The target is a flavin reductase family protein from Alphaproteobacteria.

Target sequence: MTPELNSAFKAAMRRLAATVTVLSTTAENGSRHGMTATAVTSVSADPPAVLACVNRSAALHAQLGLGRRLCINLLHCSQQRLSEVFAGGMEGDIRFNEGDWLNNAEGVPYLADAQANIFCEIEALHAYGTHSVCIGRVTSAVCRADVAPLVYQDGTYMCTGPLVE

Starting nanobody, numbered sequentially along its chain: DVQLVESGGGLVQPGGSLRLSCAASGFTFDAYDMGWFRQAPGKEREFIGGINAGRGSTYYAVSVKGRFTISRDNSKNTLYLQMNSLRPEDTAVYYCAAIEYDLFFQDTLKEYWGQGTLVTVSS

Predicted complex (target, then binder):
């Protein structure tokens, strides 16, 4: 990829506003893994399914596989700190010391006060370039009553609000 | 040329305090996530805490939370580690690290390390 195309592509992607999530799962050895992700969207209403794009170099990527479970934690706009903690290359279980993390019945970690928790079972994992597209069938979802998602756009975190006029 | 240079290590008694500095040069300091690691003799390097580039959010390992404080002074290109209530198990070589991270693609773009500074807590 040419440097010019790479720069233009990244500049274009900075204009794409995205809801911030933390992906969370448990390794076979019981250790917890999480990472901040913005490339998350719905795939299907029936069956209910979502996708997430995960860099193949990330530690969390090694925990993905068919039949594995994960939680997509949509962050509340008050939770910018958690996004920052789970972003970056300084990974490890110590990041779960930040925030109120619980485990569901299958042992999947989830954030107790998130905007929403979407629990899924991975049904497709397709490598493409630097990332894998991970498609998860939704098995459970829980929402916080107030709707105020954390958004990331052009390197800046923000809340949402209705259009004024 | 990129450099991270730790200083402020030394001998301290249990219960004492010590402030480490990491002087950075050769890159745009305020654009980088920064962190502290330590390695005790015969043990693997341990991540003890970090501070993000953006708003400067901090996070810590359980073993140091409440005792250690990470801060940065972007005007001096310097990262700090304030260590209080020191214990013999805090004896280690302390390293600072700088990471440029692309949140959208979940990608470490650059990673730099210091040479370390020794902290000895005598019991």
């Amino acid at each position: 990829m040419t440097p010019e195309l790479n720069s233009a592509f990244k500049a274009a992607m900075r204009r794409l506003a995205a809801t911030v999530t933390v992906l969370s799962t448990t390794a076979e050895n019981g250790s917890r893994h999480g990472m901040t992700a913005t490339a998350v969207t719905s795939v299907s209403a029936d069956p209910p399914a979502v996708l997430a794009c995960v860099n193949r170099s990330a530690a969390l990527h090694a925990q993905l596989g068919l039949g594995r479970r994960l939680c997509i934690n949509l962050l509340h706009c008050s939770q910018q700190r958690l996004s920052e903690v789970f972003a970056g290359g300084m990974e490890g279980d110590i990041r779960f010391n930040e925030g109120d993390w619980l485990n569901n019945a299958e042992g999947v970690p989830y954030l107790a006060d998130a905007q929403a928790n979407i629990f899924c079972e991975i049904e497709a994992l397709h490598a493409y370039g630097t990332h894998s597209v991970c498609i998860g069938r939704v098995t459970s979802a829980v929402c916080r009553a107030d709707v105020a998602p954390l958004v990331y756009q052009d390197g800046t975190y923000m809340c949402t609000g209705p259009l004024v006029e | 040329d990129v450099q991270l240079v730790e200083s402020g290590g030394g001998l301290v008694q249990p219960g004492g305090s010590l402030r480490l500095s990491c002087a950075a040069s050769g890159f745009t300091f305020d654009a980088y996530d920064m962190g502290w690691f330590r390695q005790a003799p015969g043990k693997e390097r341990e991540f003890i805490g970090g501070i993000n580039a953006g708003r400067g959010s901090t996070y810590y390992a359980v073993s140091v939370k409440g005792r250690f404080t990470i801060s940065r002074d972007n005007s001096k290109n310097t990262l700090y580690l304030q260590m209080n209530s020191l214990r013999p198990e805090d004896t280690a070589v302390y390293y600072c690290a700088a990471i440029e991270y692309d949140l959208f693609f979940q990608d470490t773009l650059k990673e730099y390390w210091g040479q370390g500074t020794l902290v000895t807590v005598s019991s």

None of these binders has been made or tested; structures and outcomes alike are computed predictions.

Problem: In the binder's CDR2, Ser57 hydrogen-bonds to target Glu84, and Tyr59 rests against target Val85 and Glu98. In CDR3, Leu103 nestles against target Thr36, Ala87 and Tyr152. Is Ser57Asn+Tyr59His+Leu103Ile a gain or a loss for binding?

Solution: A predicted loss, so the starting design remains the parent. No reliable binding pose emerges, and this trial cannot apportion blame among the edits.

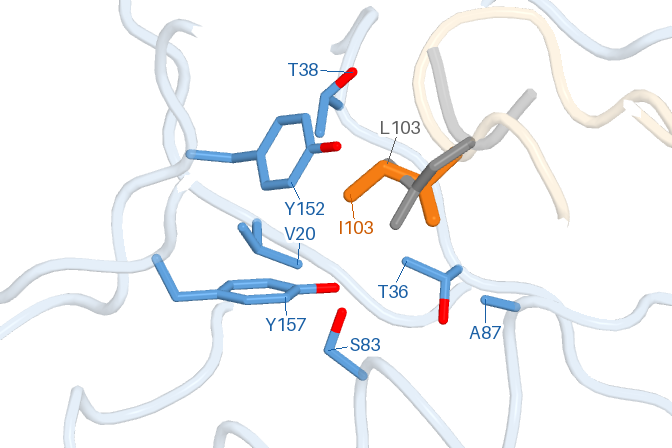
Leu103Ile, old side chain gray and new orange, with target residues including Thr36, Ala87 and Tyr152 in blue. Only one of the repeated predictions is pictured each time, with dashes for its possible hydrogen bonds; only those that persist from model to model count as bonds in the text.

Problem: Binder Thr58, in CDR2, hydrogen-bonds through its backbone to target Arg81. Would you rate Thr58Glu positive, negative or null for affinity?

Solution: Null, by prediction, and the parent stands. Glu58 makes the same bond, probably because a backbone contact depends little on the side chain.

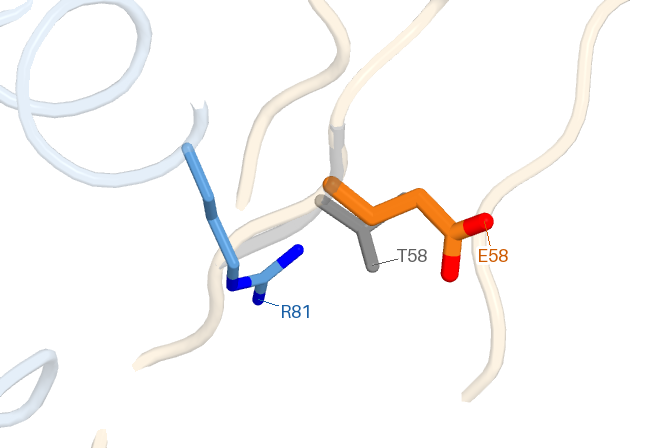
Thr58Glu beside target Arg81.

Problem: Binder Arg55, in CDR2, lies against target Gln80 and Glu84. Would Arg55Gly be worth keeping?

Solution: No, predicted binding declines, and the pose becomes uncertain. Glycine removes a positive charge near an acidic residue and may also loosen the loop.

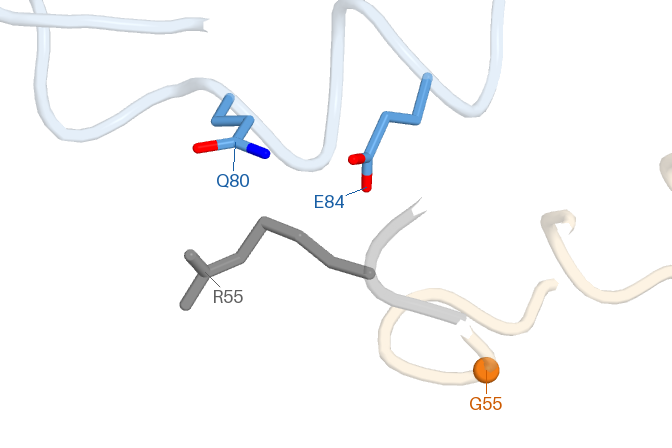
Arg55Gly laid onto the parent's pose, with target Gln80 and Glu84.

Problem: Binder Met34 and Gly35, in CDR1, only graze target Met90, while CDR3's Ile99 leans on target Gly89 and Met90. Does Met34Val+Gly35Met+Ile99Phe leave affinity intact?

Solution: No, computed affinity drops, and the edits are discarded. The binder cannot be placed reliably. Added bulk may crowd target Met90, though no edit is isolated.

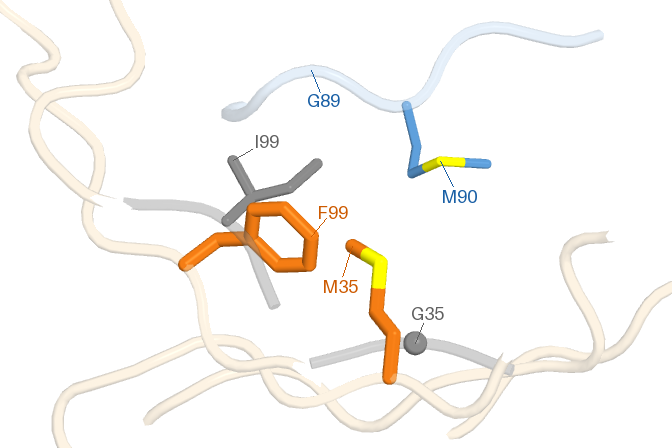
Ile99Phe and Gly35Met near target Gly89 and Met90.

Problem: Binder Ser57 sits against target Glu84 and hydrogen-bonds to it. Would skipping Ser57Arg mean missing a better binder?

Solution: No, modelled binding declines, so serine stays. No convincing complex forms. Although arginine complements glutamate's charge, it may be too long for a spot that suits a hydroxyl.

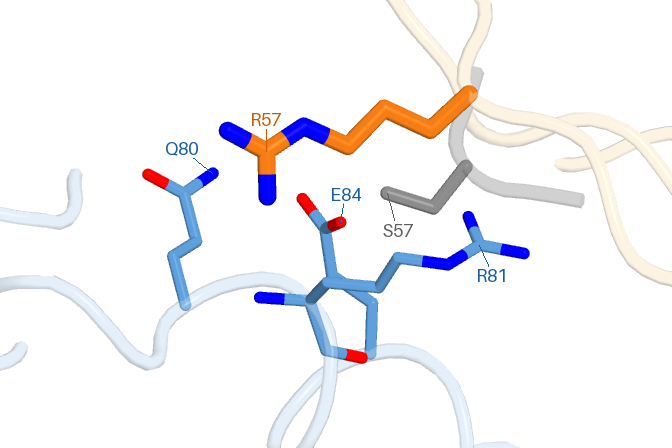
Ser57Arg with target Gln80, Arg81 and Glu84.

Problem: Binder Phe105, in CDR3, contacts target Phe9, Lys10 and His131, and its backbone hydrogen-bonds to target Asn55 and His131. True or false: Phe105Tyr would impair recognition?

Solution: False; predicted recognition improves, and this variant becomes the parent. Tyr105 keeps both backbone bonds and still meets Phe9 and His131. The ring presumably preserves the fit while the hydroxyl suits polar surroundings, but no new contact explains the gain.

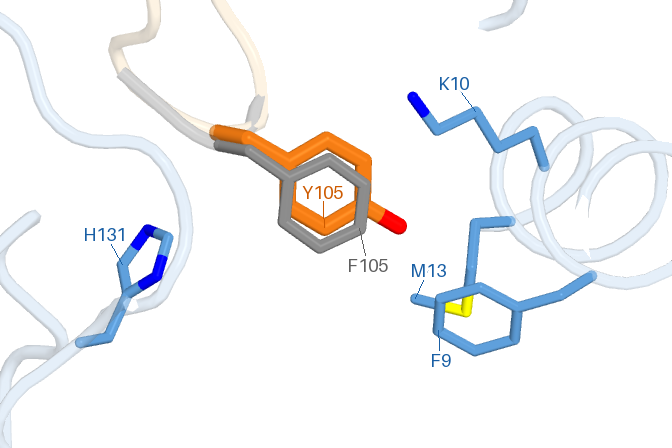
Phe105Tyr among target Phe9, Lys10, Met13 and His131.

Problem: Binder Asp107, in CDR3, just brushes target Asn55. In your view, is Asp107Asn a gain or a loss?

Solution: A computed loss, so aspartate stays. The variant has no dependable pose. Asparagine is similar in shape but neutral, suggesting that the charge matters despite so little contact.

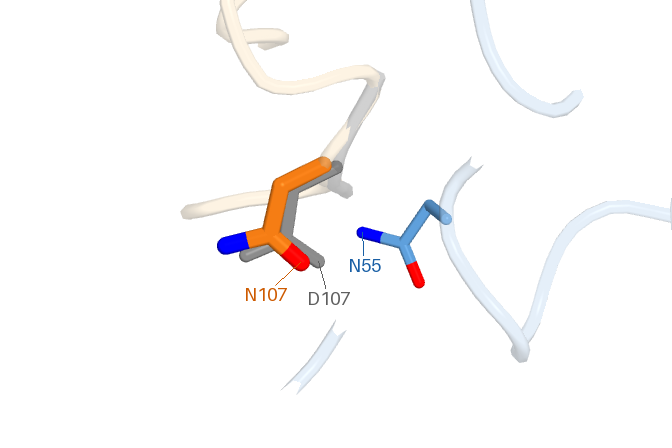
Asp107Asn beside target Asn55.

Problem: In the parent carrying Tyr105, Ser57 still hydrogen-bonds to target Glu84. Is Ser57Arg positive, negative or null here?

Solution: Strongly negative for predicted affinity, and it is set aside. The pose is again unresolved, reinforcing the inference that this position needs a compact partner for Glu84.

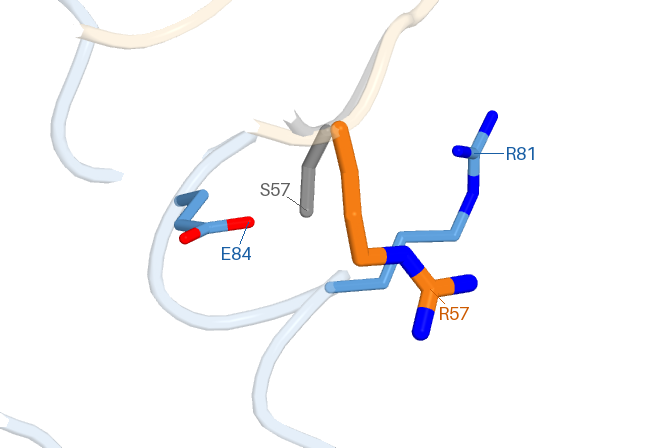
Ser57Arg laid onto the parent's pose, with target Arg81 and Glu84.

Problem: Binder Phe104, in CDR3, rests on Met13 in a target helix. Would Phe104Asn be worth adopting?

Solution: No, expected binding declines sharply, and no clear pose remains. Asparagine may be too short to replace the packing that the ring supplies.

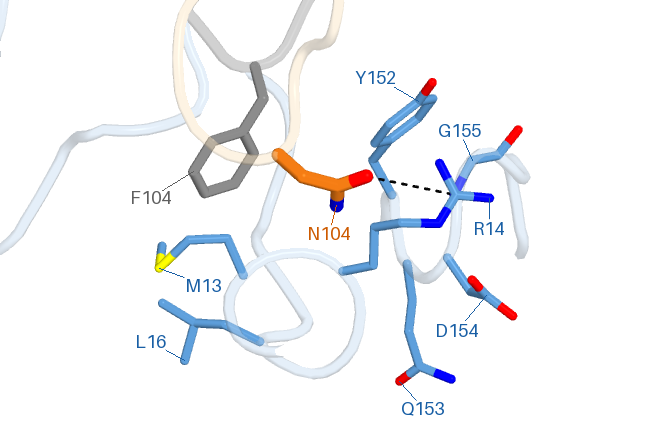
Phe104Asn with target residues including Met13, Arg14 and Tyr152.

Problem: Binder Ile99 presses against Met90 in a target loop. Does Ile99Trp leave affinity intact?

Solution: No, predicted affinity drops, and isoleucine stays. The binder's placement is doubtful, as with the Phe99 combination. Both results suggest too little room for an aromatic ring.

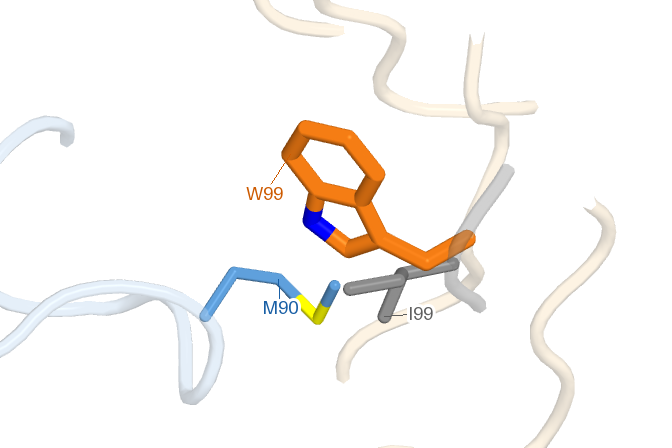
Ile99Trp beside target Met90.

Problem: Binder Leu103 fits among target Thr36, Ala87 and Tyr152. Would passing over Leu103Asn cost us a better binder?

Solution: No, computed binding weakens, so leucine is retained. No trustworthy pose appears. A polar amide is probably a poor partner for these methyl groups and the aromatic ring.

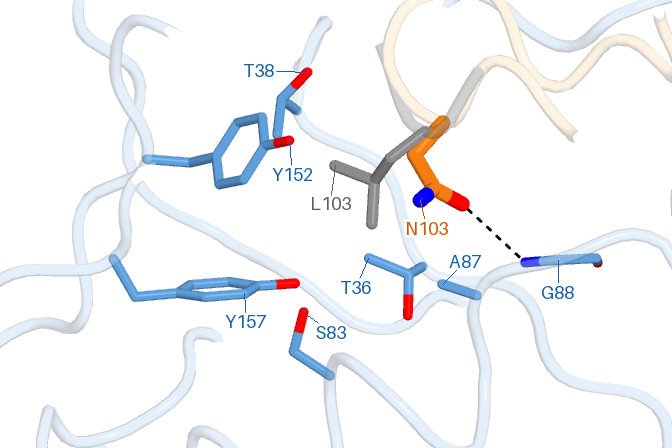
Leu103Asn with target residues including Thr36, Ala87 and Tyr152.

Problem: Binder Asn52, in CDR2, touches target Glu84. True or false: Asn52Glu would impair recognition?

Solution: True; modelled recognition suffers badly, and the parent stands. The complex is no longer well defined, plausibly because two neighboring carboxylates would repel each other.

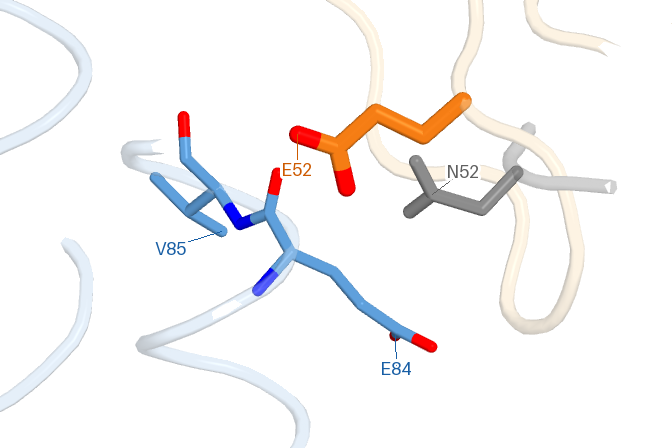
Asn52Glu near target Glu84 and Val85.

Problem: Binder Arg55 and Ser57 hydrogen-bond to target Gln80 and Glu84 respectively, and the backbone of binder Thr58 bonds to target Arg81. Is Arg55Tyr+Ser57Asn+Thr58Trp a gain or a loss?

Solution: A large predicted loss, and none of it is kept. No credible pose is found. Losing a positive charge and the serine hydroxyl while adding bulk may spoil the fit along this target helix, but the causes cannot be separated.

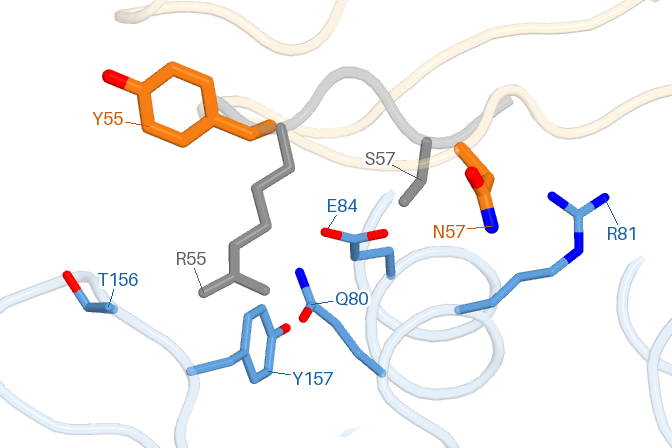
Arg55Tyr and Ser57Asn laid onto the parent's pose, near target Gln80, Arg81 and Glu84.

Problem: Binder Arg55 lies along target Gln80 and hydrogen-bonds to it. How would you rate Arg55Lys: positive, negative or null?

Solution: About null for computed affinity, so arginine stays. Lys55 holds no lasting contact, while binder Ser57 now touches target Arg81. Given the glycine result, a long, positive side chain may matter more than the particular bond to Gln80.

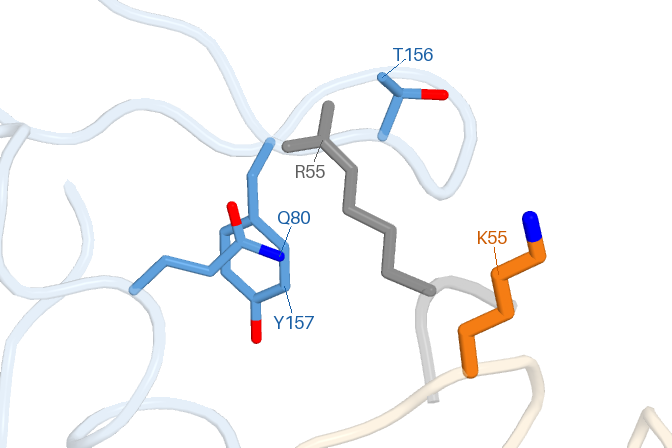
Arg55Lys with target Gln80, Thr156 and Tyr157.

Problem: Binder Asp33, in CDR1, makes no consistent contact with the target. Would Asp33Asn be worth keeping?

Solution: Yes, predicted binding improves greatly, and this becomes the parent. Asn33 settles against target Gly88 and hydrogen-bonds to its backbone. A likely reason is that an amide can donate a hydrogen bond to a backbone carbonyl, which a carboxylate cannot.

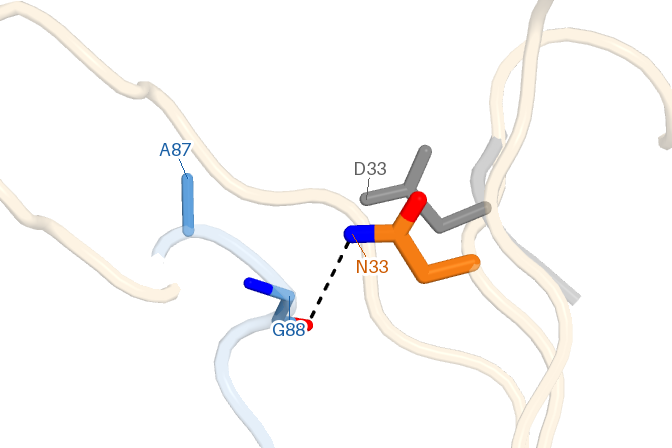
Asp33Asn beside target Ala87 and Gly88.

Problem: Binder Ala31, in CDR1, has no regular target partner, binder Asn52 touches target Glu84, and binder Phe104 touches target Met13. Does Ala31Ser+Asn52Ser+Phe104Glu leave affinity unchanged?

Solution: No, modelled affinity increases, and all three edits enter the parent. Ser31 remains unengaged, Ser52 only skims Glu84, and Glu104 lies against target Tyr152. Elsewhere, binder Asp102 regains the starting design's salt bridge to target Lys10, and binder Gln106 gains a hydrogen bond to target His131. CDR3 may be seated better, with glutamate reaching farther than asparagine could at 104, but no single edit can take the credit.

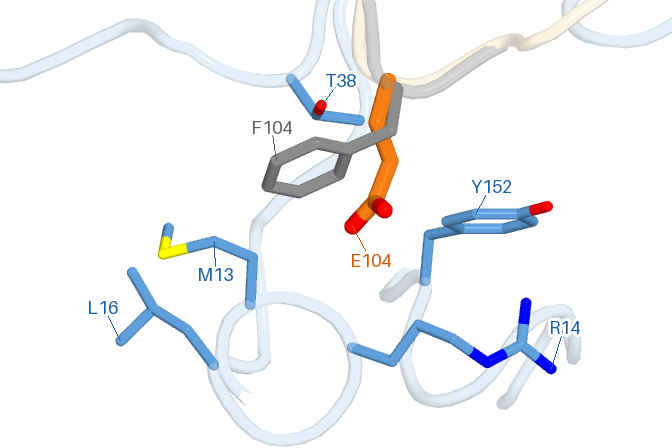
Phe104Glu with target residues including Met13, Arg14 and Tyr152.

Problem: Binder Leu103 still contacts target Thr36, Ala87 and Tyr152. Would leaving out Leu103Ile, now tried alone, mean missing a better binder?

Solution: No, it is expected to bind about the same, so leucine stays. Ile103 trades Thr36 for target Tyr157, and binder Asn33 loses its packing against target Gly88. Either aliphatic shape seems to fit, hinting that the first trial's loss comes from its CDR2 edits, although the parent differs.

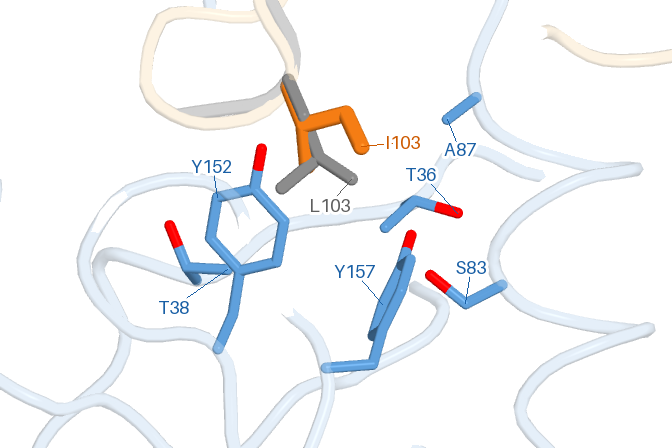
Leu103Ile with target residues including Thr36, Ala87, Tyr152 and Tyr157.

Problem: Binder Asp107 makes only glancing contact with target Asn55. True or false: Asp107Gly would impair recognition?

Solution: True; predicted recognition is severely impaired, and the edit is dropped. Gly107 has no stable contact, binder Asn33 loses its packing against target Gly88, and binder Asp102 loses its salt bridge to target Lys10. Together with the asparagine result, these distant losses suggest that the carboxylate helps hold CDR3 in shape.

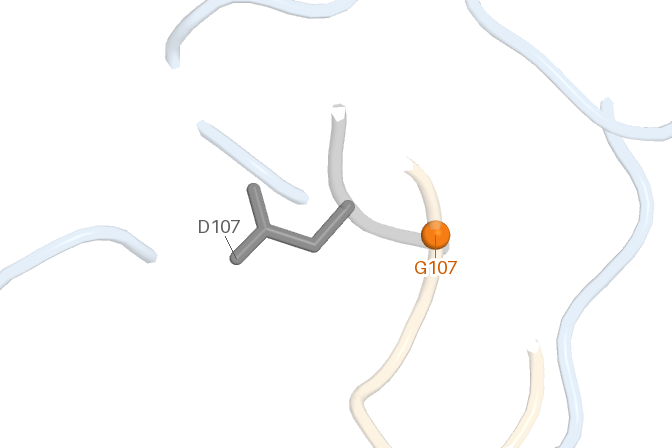
Asp107Gly with the parent laid onto the new pose and no target residue close enough to draw.

The best design carries Ala31Ser+Asp33Asn+Asn52Ser+Phe104Glu+Phe105Tyr. Its interface is modelled with confidence, and it is predicted to bind far better than the starting nanobody.

Final sequence: DVQLVESGGGLVQPGGSLRLSCAASGFTFDSYNMGWFRQAPGKEREFIGGISAGRGSTYYAVSVKGRFTISRDNSKNTLYLQMNSLRPEDTAVYYCAAIEYDLEYQDTLKEYWGQGTLVTVSS

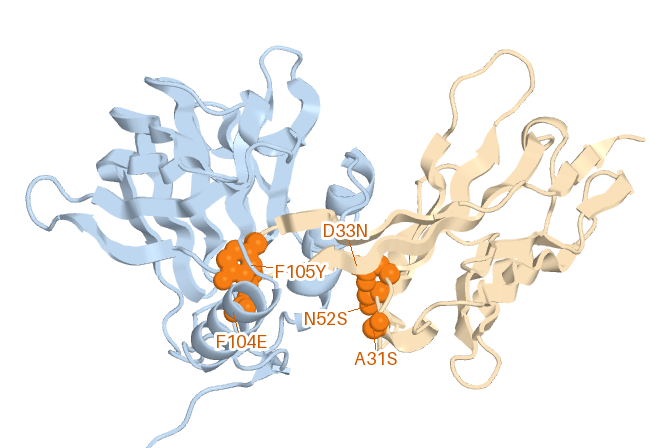
The whole final complex, target pale blue and binder pale orange, with the side chains that differ from the start as orange spheres.

What, then, does this target want? In CDR3, the predictions favor tyrosine at 105 against target Phe9 and His131, leucine or isoleucine at 103 against target Ala87 and Tyr152, and aspartate at 107, probably for loop support. Binder Tyr101, Asp102 and Gln106, never edited, also carry the modelled interface, meeting the target around Gly88, Lys10 and Asn55 respectively.

In CDR1, the predictions favor a neutral amide at 33, bonding to the backbone of target Gly88. In CDR2, they favor a small hydroxyl at 57 facing target Glu84, with arginine or lysine at 55. Serines at binder positions 31 and 52 and glutamate at 104 are supported only as a set.

On the binder, the predictions disfavor an acid at 52, glycine at 55, arginine at 57, aromatic bulk at 99, asparagine at 103 or 104, and loss of the carboxylate at 107.